Nanobody variants against a Triparma glutaredoxin domain-containing protein

On this glutaredoxin domain-containing protein from Triparma, the nanobody covers a patch made of strand residues, a proline-bearing loop and the helix that follows it. The surface mixes nonpolar side chains with glutamates and exposed backbone.

Target sequence: MSSRTNRILLLVSENGGSTSAQQGNTRRCTDLLAAKKVCYTTVDGADVSQKSVRDRLFGISGVRGNYPQMFVMVEGSMEKVEFLGSWEKIEEMNELNDLPEEVLTKNPELVTLDMVFNECESTEK

Starting nanobody: QLQLVESGGGLVQAGGSMRLSCAASRNIEFYQMGWHRQAPGKQRELVAKILGRIAIHADSVKGRFTISRDNTKNTVYLQMNSLKVEDTAVYYCAAADFFKEEAYWGQGTQVTVSS

Computed backbone of the complex, before any changes:
Amino acid sequence: MSSRTNRILLLVSENGGSTSAQQGNTRRCTDLLAAKKVCYTTVDGADVSQKSVRDRLFGISGVRGNYPQMFVMVEGSMEKVEFLGSWEKIEEMNELNDLPEEVLTKNPELVTLDMVFNECESTEK
Amino acid sequence: QLQLVESGGGLVQAGGSMRLSCAASRNIEFYQMGWHRQAPGKQRELVAKILGRIAIHADSVKGRFTISRDNTKNTVYLQMNSLKVEDTAVYYCAAADFFKEEAYWGQGTQVTVSS
């Protein structure tokens, strides 16, 4: 069985409907995914052909109009989608990557971004 | 207070399989649940963690161990396949409250892998 079977789903807004700050956060998020060599699929919240997927994602997160939003498709399935966070949460999780293993072991409530990404499909073969 | 009781440990030959269970005294839906292990003379280490439906596994067990949960039974599982002597340890169930900083631990269950 292959490890790294999950897939990142990123809800963005490409053509209006987001602020300059949100556009900057989206770029930071895609730069982060690229640097970590994590595969992802985008959903454009401004694309009318993707409305039903967008509306489902808003329902899962409970967050509307704040971009980007990151989700995990467990085993690559749209039926098993979990909300991971908006940019603020993702940035916090990314900062936790630098914690020593001892600290992470003693504090089981902490979840680093690398813990999640290491379960996701990689752009590397 | 949340109480956790591990079961399913014991003696198994290398290459074998074993399933650990962790029964929780309350609804675990909003808890981060996990398995840790401690071998003699070593520090306790994370084995697997589950956030909602997102399963996370340590590199040393990836592909061999699978964490899962059944919220209707308030139970978390660790399926361990292709067991190695190096997997010998006391295995502990852990729960972390999403809104509190406290963790809850079970008493542990011994897993011994013989060659």

Numbering runs sequentially along each chain and follows no antibody scheme. At the start, the binder's CDR2 reaches from the target's strand residues Val72 and Glu82 to Met115 and Glu119 on the helix, while CDR1 and CDR3 meet the loop at Pro108 and Glu109. All structures and binding effects here are model predictions, and experiments might show something different. Each mutant edits the current lead, initially the starting nanobody, and is compared with it.

1. Ala96Tyr enlarges a CDR3 residue that rests against the target's Glu109. The edit is predicted to boost binding, and this mutant becomes the current lead. Tyr96 lies against both Pro108 and Glu109, so broader coverage of the loop probably helps. The binder's Lys49 gains a hydrogen bond to the target's Leu110 backbone, and its His57 gains one to Glu119. Meanwhile, binder Ile56 loses contact with Glu119, as do Ala103 and Trp105 with Pro108.

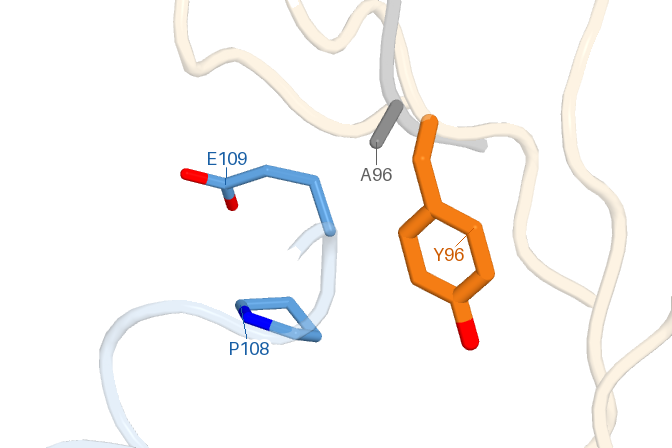
Ala96Tyr, with the old side chain in gray, the new one in orange, and target Pro108 and Glu109 in blue. Throughout, dashed lines are the polar contacts of just the one model drawn; some don't hold up in repeat predictions, and the text doesn't count them.

2. Gln32Leu replaces a CDR1 amide that hydrogen-bonds to the target's Glu109 backbone. Predicted binding is about the same, and the edit is not kept. Leucine touches target Glu109 and Val111, perhaps making up for the lost bond with nonpolar contact.

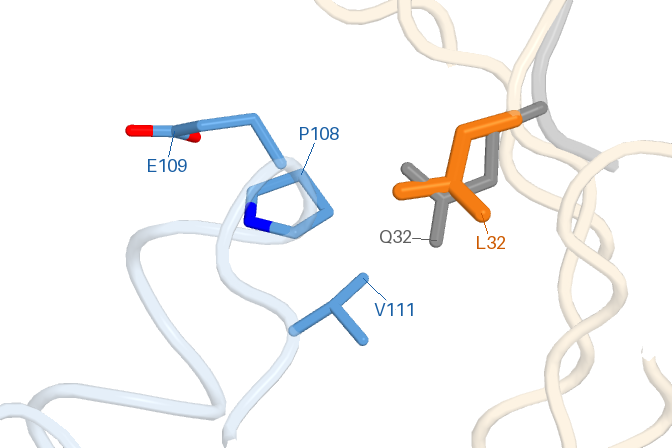
Gln32Leu beside target Pro108, Glu109 and Val111.

3. His57Tyr alters a CDR2 residue that hydrogen-bonds to target Glu119 through both backbone and side chain. The mutant scores level with the current lead, which stays. Only the backbone bond remains, suggesting that the side-chain bond adds little.

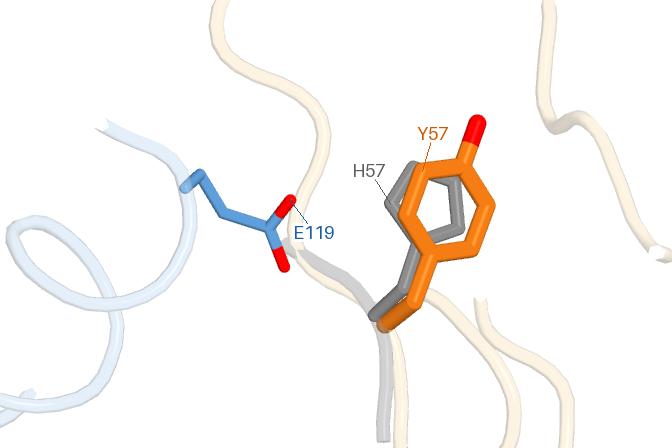
His57Tyr beside target Glu119.

4. Ile56Tyr puts a ring where CDR2 leans on the target's Met115. This is computed to be strongly unfavorable. No reliable bound structure emerges, though tyrosine may simply be too bulky for the space against the helix.

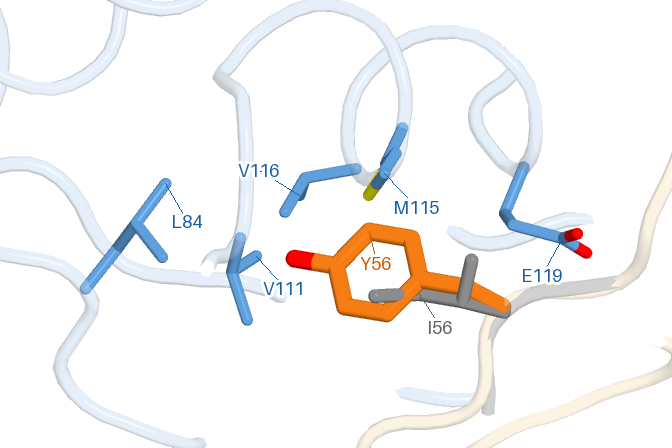
Ile56Tyr overlaid on the earlier pose, near target Val111, Met115, Val116 and Glu119.

5. Ala55Gly+Ile56Val trims neighboring CDR2 residues, the alanine grazing target Glu119 and the isoleucine touching Met115. The mutant scores far below the current lead and cannot be placed with confidence. A looser backbone or reduced nonpolar contact could be responsible, and this pair cannot separate them.

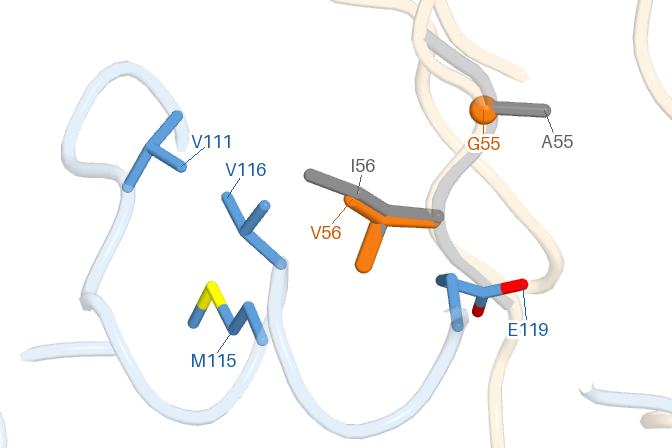
Ala55Gly+Ile56Val with target Val111, Met115, Val116 and Glu119.

6. Ile54Tyr changes the CDR2 side chain seated on the target's Val72 and Glu82. The predicted effect is strongly negative. The binding geometry is uncertain, but a long, polar-tipped ring plausibly fits this strand surface less well than compact isoleucine.

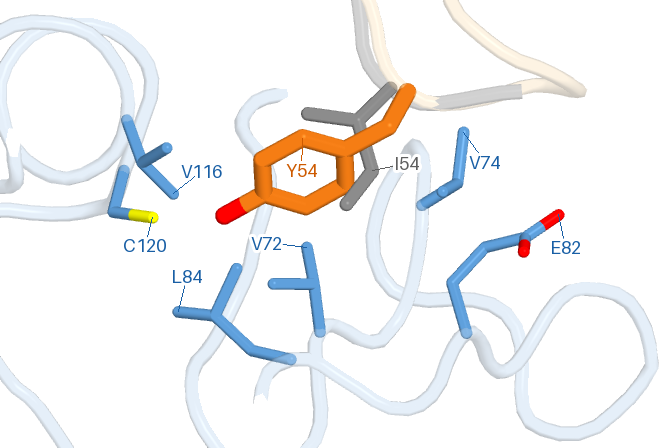
Ile54Tyr overlaid on the earlier pose, near target Val72, Val74, Glu82 and Leu84.

7. Glu101Asp shortens a CDR3 side chain that only brushes target Glu109. It is predicted to diminish binding and is dropped. There is no dependable model of this complex, and so faint an original contact does not explain the loss.

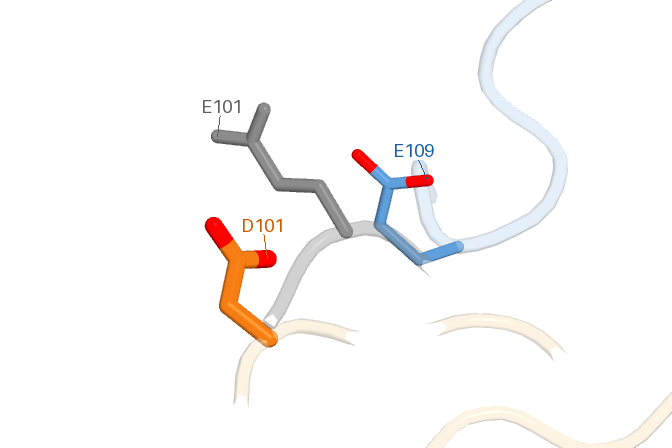
Glu101Asp beside target Glu109.

8. Tyr96Leu exchanges the ring on the target's Pro108 and Glu109 for a branched aliphatic group. The mutant scores far below the current lead. Its placement is unresolved, but hydrophobicity alone seems insufficient here.

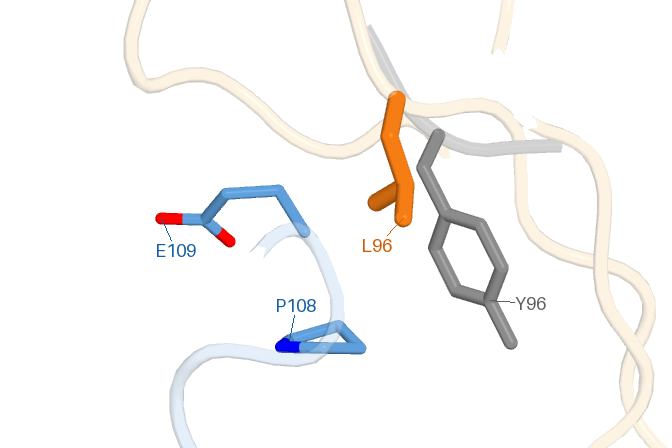
Tyr96Leu with target Pro108 and Glu109.

9. Tyr96Thr offers the same target residues, Pro108 and Glu109, a short side chain that retains a hydroxyl. The computed effect is again strongly negative, with no settled binding mode. Together with leucine, this points to the value of a flat aromatic face, a common partner for proline.

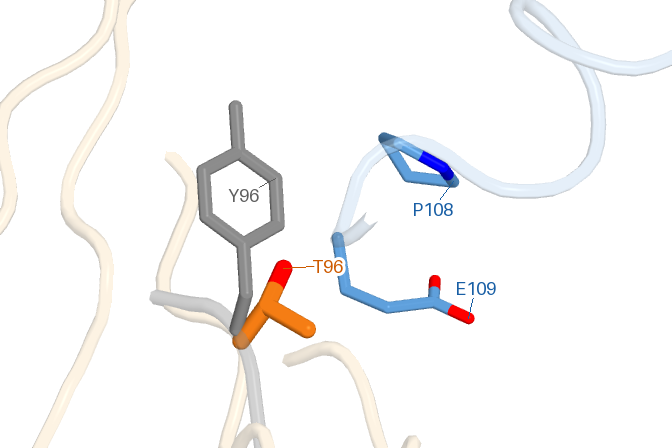
Tyr96Thr overlaid on the earlier pose, beside target Pro108 and Glu109.

10. Lys49Arg keeps the charge of a CDR2 residue that hydrogen-bonds to the target backbone at Pro108 and Leu110. It is predicted to diminish binding sharply. No trustworthy pose results; lysine's small ammonium group may fit between the backbone carbonyls in a way that broad guanidinium cannot.

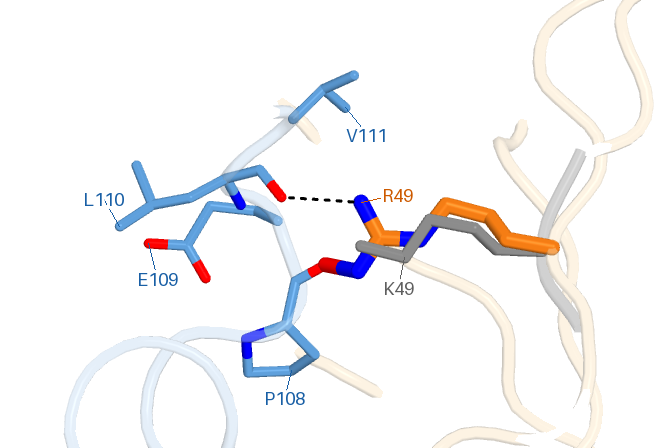
Lys49Arg with target Pro108, Glu109, Leu110 and Val111.

11. Ile56Ala cuts the side chain touching target Met115 back to a methyl group. The edit is computed to be highly unfavorable and leaves the complex poorly defined. Alanine probably falls short of the helix surface.

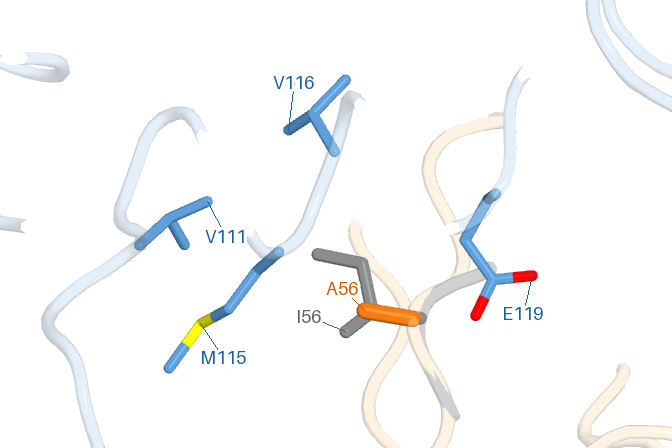
Ile56Ala overlaid on the earlier pose, near target Val111, Met115, Val116 and Glu119.

12. Ile56Val, now alone, removes just one carbon from the residue against target Met115. This mutant scores far below the current lead, without a convincing pose. Valine is therefore enough to cause a large predicted loss without Ala55Gly, and the site appears to need a close match in size and shape.

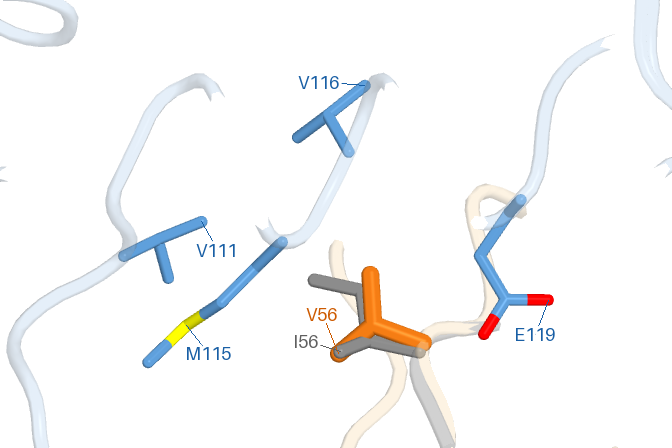
Ile56Val with target Val111, Met115, Val116 and Glu119.

13. Ala103Phe enlarges a CDR3 residue that hardly reaches target Pro108. The predicted effect is positive, and the edit joins Ala96Tyr in the current lead. Phe103 covers Pro108 and Glu109, and the binder's framework His36 now meets Pro108 too. The added ring likely encloses the loop more fully.

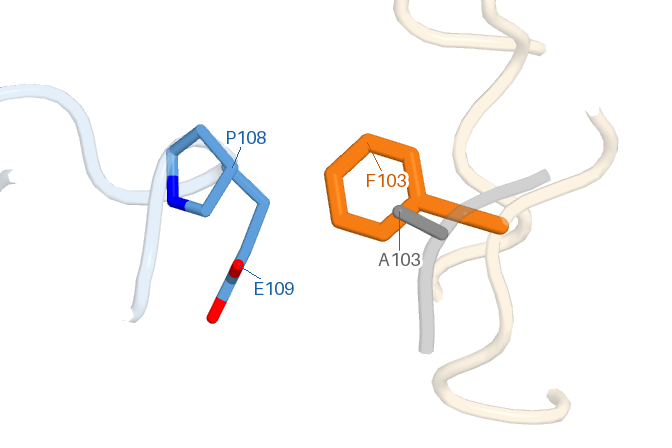
Ala103Phe beside target Pro108 and Glu109.

14. Arg53Lys changes a CDR2 residue that lies along target Lys80 and Glu82, holding the latter by a salt bridge and a backbone hydrogen bond. Predicted binding is essentially unchanged, so arginine stays. Lysine reproduces these contacts, which suggests that the guanidinium is not specifically needed.

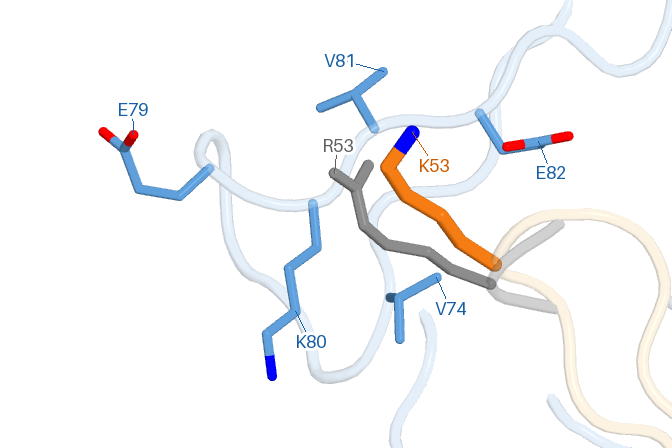
Arg53Lys near target Val74, Lys80, Val81 and Glu82.

15. Gln32Lys introduces a positive charge where glutamine touches target Glu109 and bonds to its backbone. The edit is computed to be strongly unfavorable. With no reliable structure the cause is unclear, but a nearby glutamate evidently does not guarantee a good site for lysine.

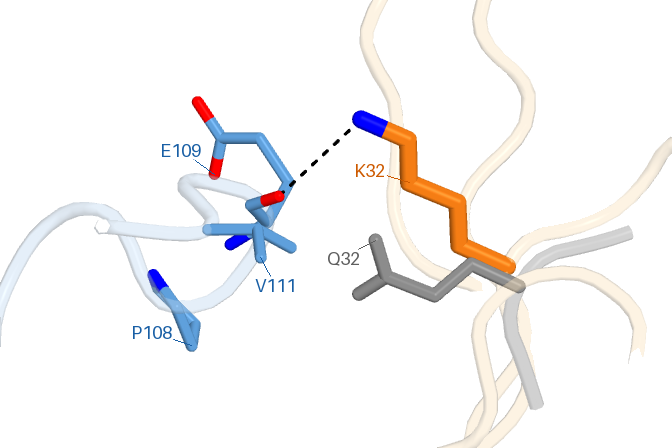
Gln32Lys with target Pro108, Glu109 and Val111.

16. Gln32Leu returns, now alongside Phe103, replacing the glutamine that touches and hydrogen-bonds to target Glu109. It is predicted to boost binding greatly and enters the current lead. Leu32 rests on Glu109 without the hydrogen bond, and binder Arg53 loses its backbone bond to target Glu82. These contacts do not explain the gain. Only Ala103Phe distinguishes this mutant from mutant 2, so leucine may benefit from more nonpolar surroundings at the loop.

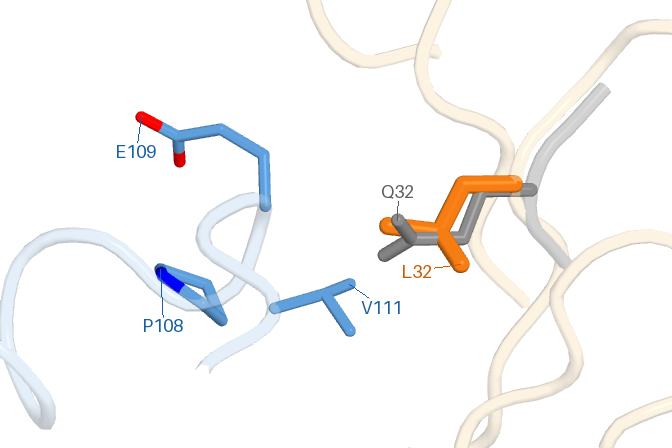
Gln32Leu near target Pro108, Glu109 and Val111.

17. Arg53Gly removes the side chain that lies against target Glu82 and forms a salt bridge with it. The computed effect is neutral, and the edit is not carried forward. Glycine makes a backbone hydrogen bond to Glu82, which may offset the missing charge pair.

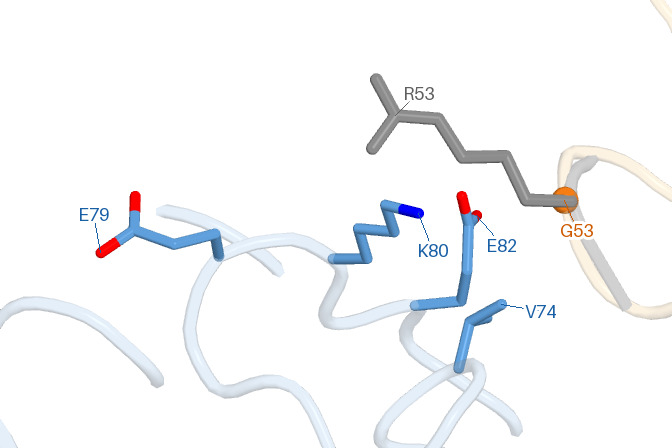
Arg53Gly with target Val74, Glu79, Lys80 and Glu82.

18. Arg53His+Lys100Leu replaces both the arginine paired with target Glu82 and a CDR3 lysine that has no persistent target contact. The mutant scores above the current lead and takes its place. His53 sits against Glu82, hydrogen-bonding through backbone and side chain, while Leu100 makes no lasting contact. The histidine bonds are a plausible cause, but neither edit is tested alone, so neither can take the credit.

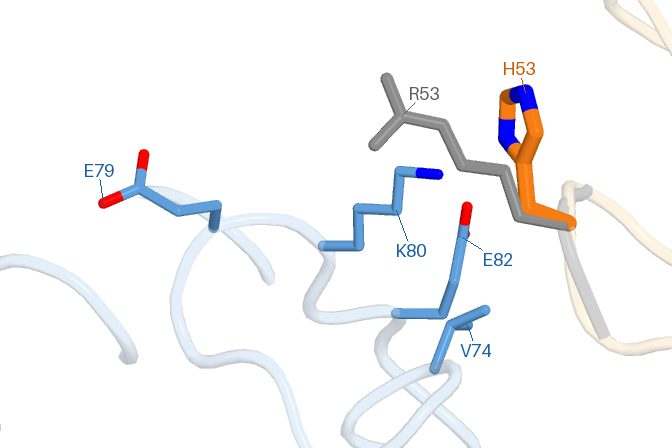
Arg53His with target Val74, Glu79, Lys80 and Glu82.

19. Ile54His+Ile56Lys puts polar groups in place of the isoleucines that touch target Val72 and Glu82, and Val111 and Met115, respectively. The predicted effect is strongly negative, and the current lead stands. No credible pose is found. Burying polar groups against largely nonpolar surface is probably costly, though each edit's share is unknown.

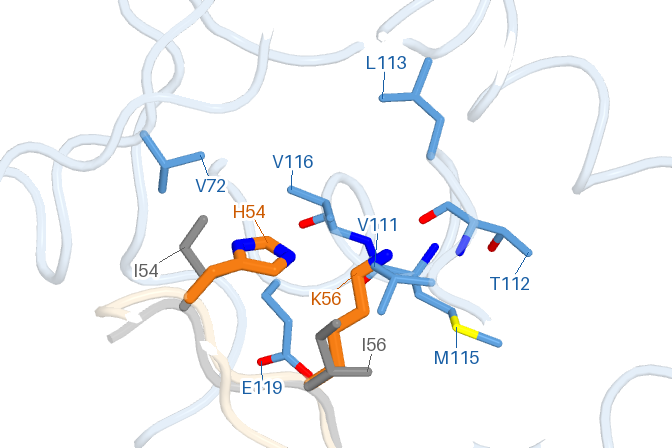
Ile54His+Ile56Lys overlaid on the earlier pose, near target Val72, Val111, Met115, Val116 and Glu119.

The best design overall is mutant 18, which carries Gln32Leu+Arg53His+Ala96Tyr+Lys100Leu+Ala103Phe. It scores far above the start, and its interface is predicted with confidence.

Final nanobody: QLQLVESGGGLVQAGGSMRLSCAASRNIEFYLMGWHRQAPGKQRELVAKILGHIAIHADSVKGRFTISRDNTKNTVYLQMNSLKVEDTAVYYCAAYDFFLEEFYWGQGTQVTVSS

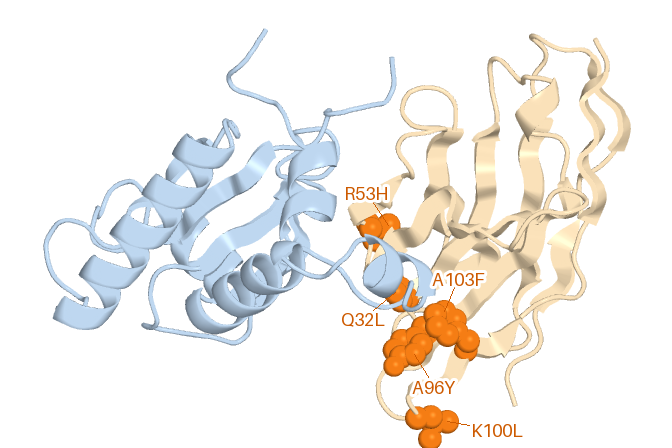
The final complex, with the target in pale blue, the binder in pale orange and the side chains that differ from the start as orange spheres.

Against this target, the predictions favor aromatic and nonpolar cover for the Pro108 and Glu109 loop, supplied by the binder's Tyr96, Phe103 and, with Phe103 present, Leu32. They favor Lys49 for bonding to that loop's backbone, and isoleucines at binder positions 54 and 56 for the surface formed by target Val72, Val111 and Met115. The contacts with target Glu82 and Glu119 are more forgiving: binder position 57 accepts tyrosine, and position 53 needs no positive charge, with histidine preferred when paired with Leu100.

The predictions argue against resizing the binder's Ile56, placing bulky or polar groups at 54 and 56, trading the ring at 96 for leucine or threonine, or putting lysine at 32. Even conservative edits such as Lys49Arg, Ile56Val and Glu101Asp are computed to be unfavorable, so a close fit appears to matter more here than matching the target's negative charge.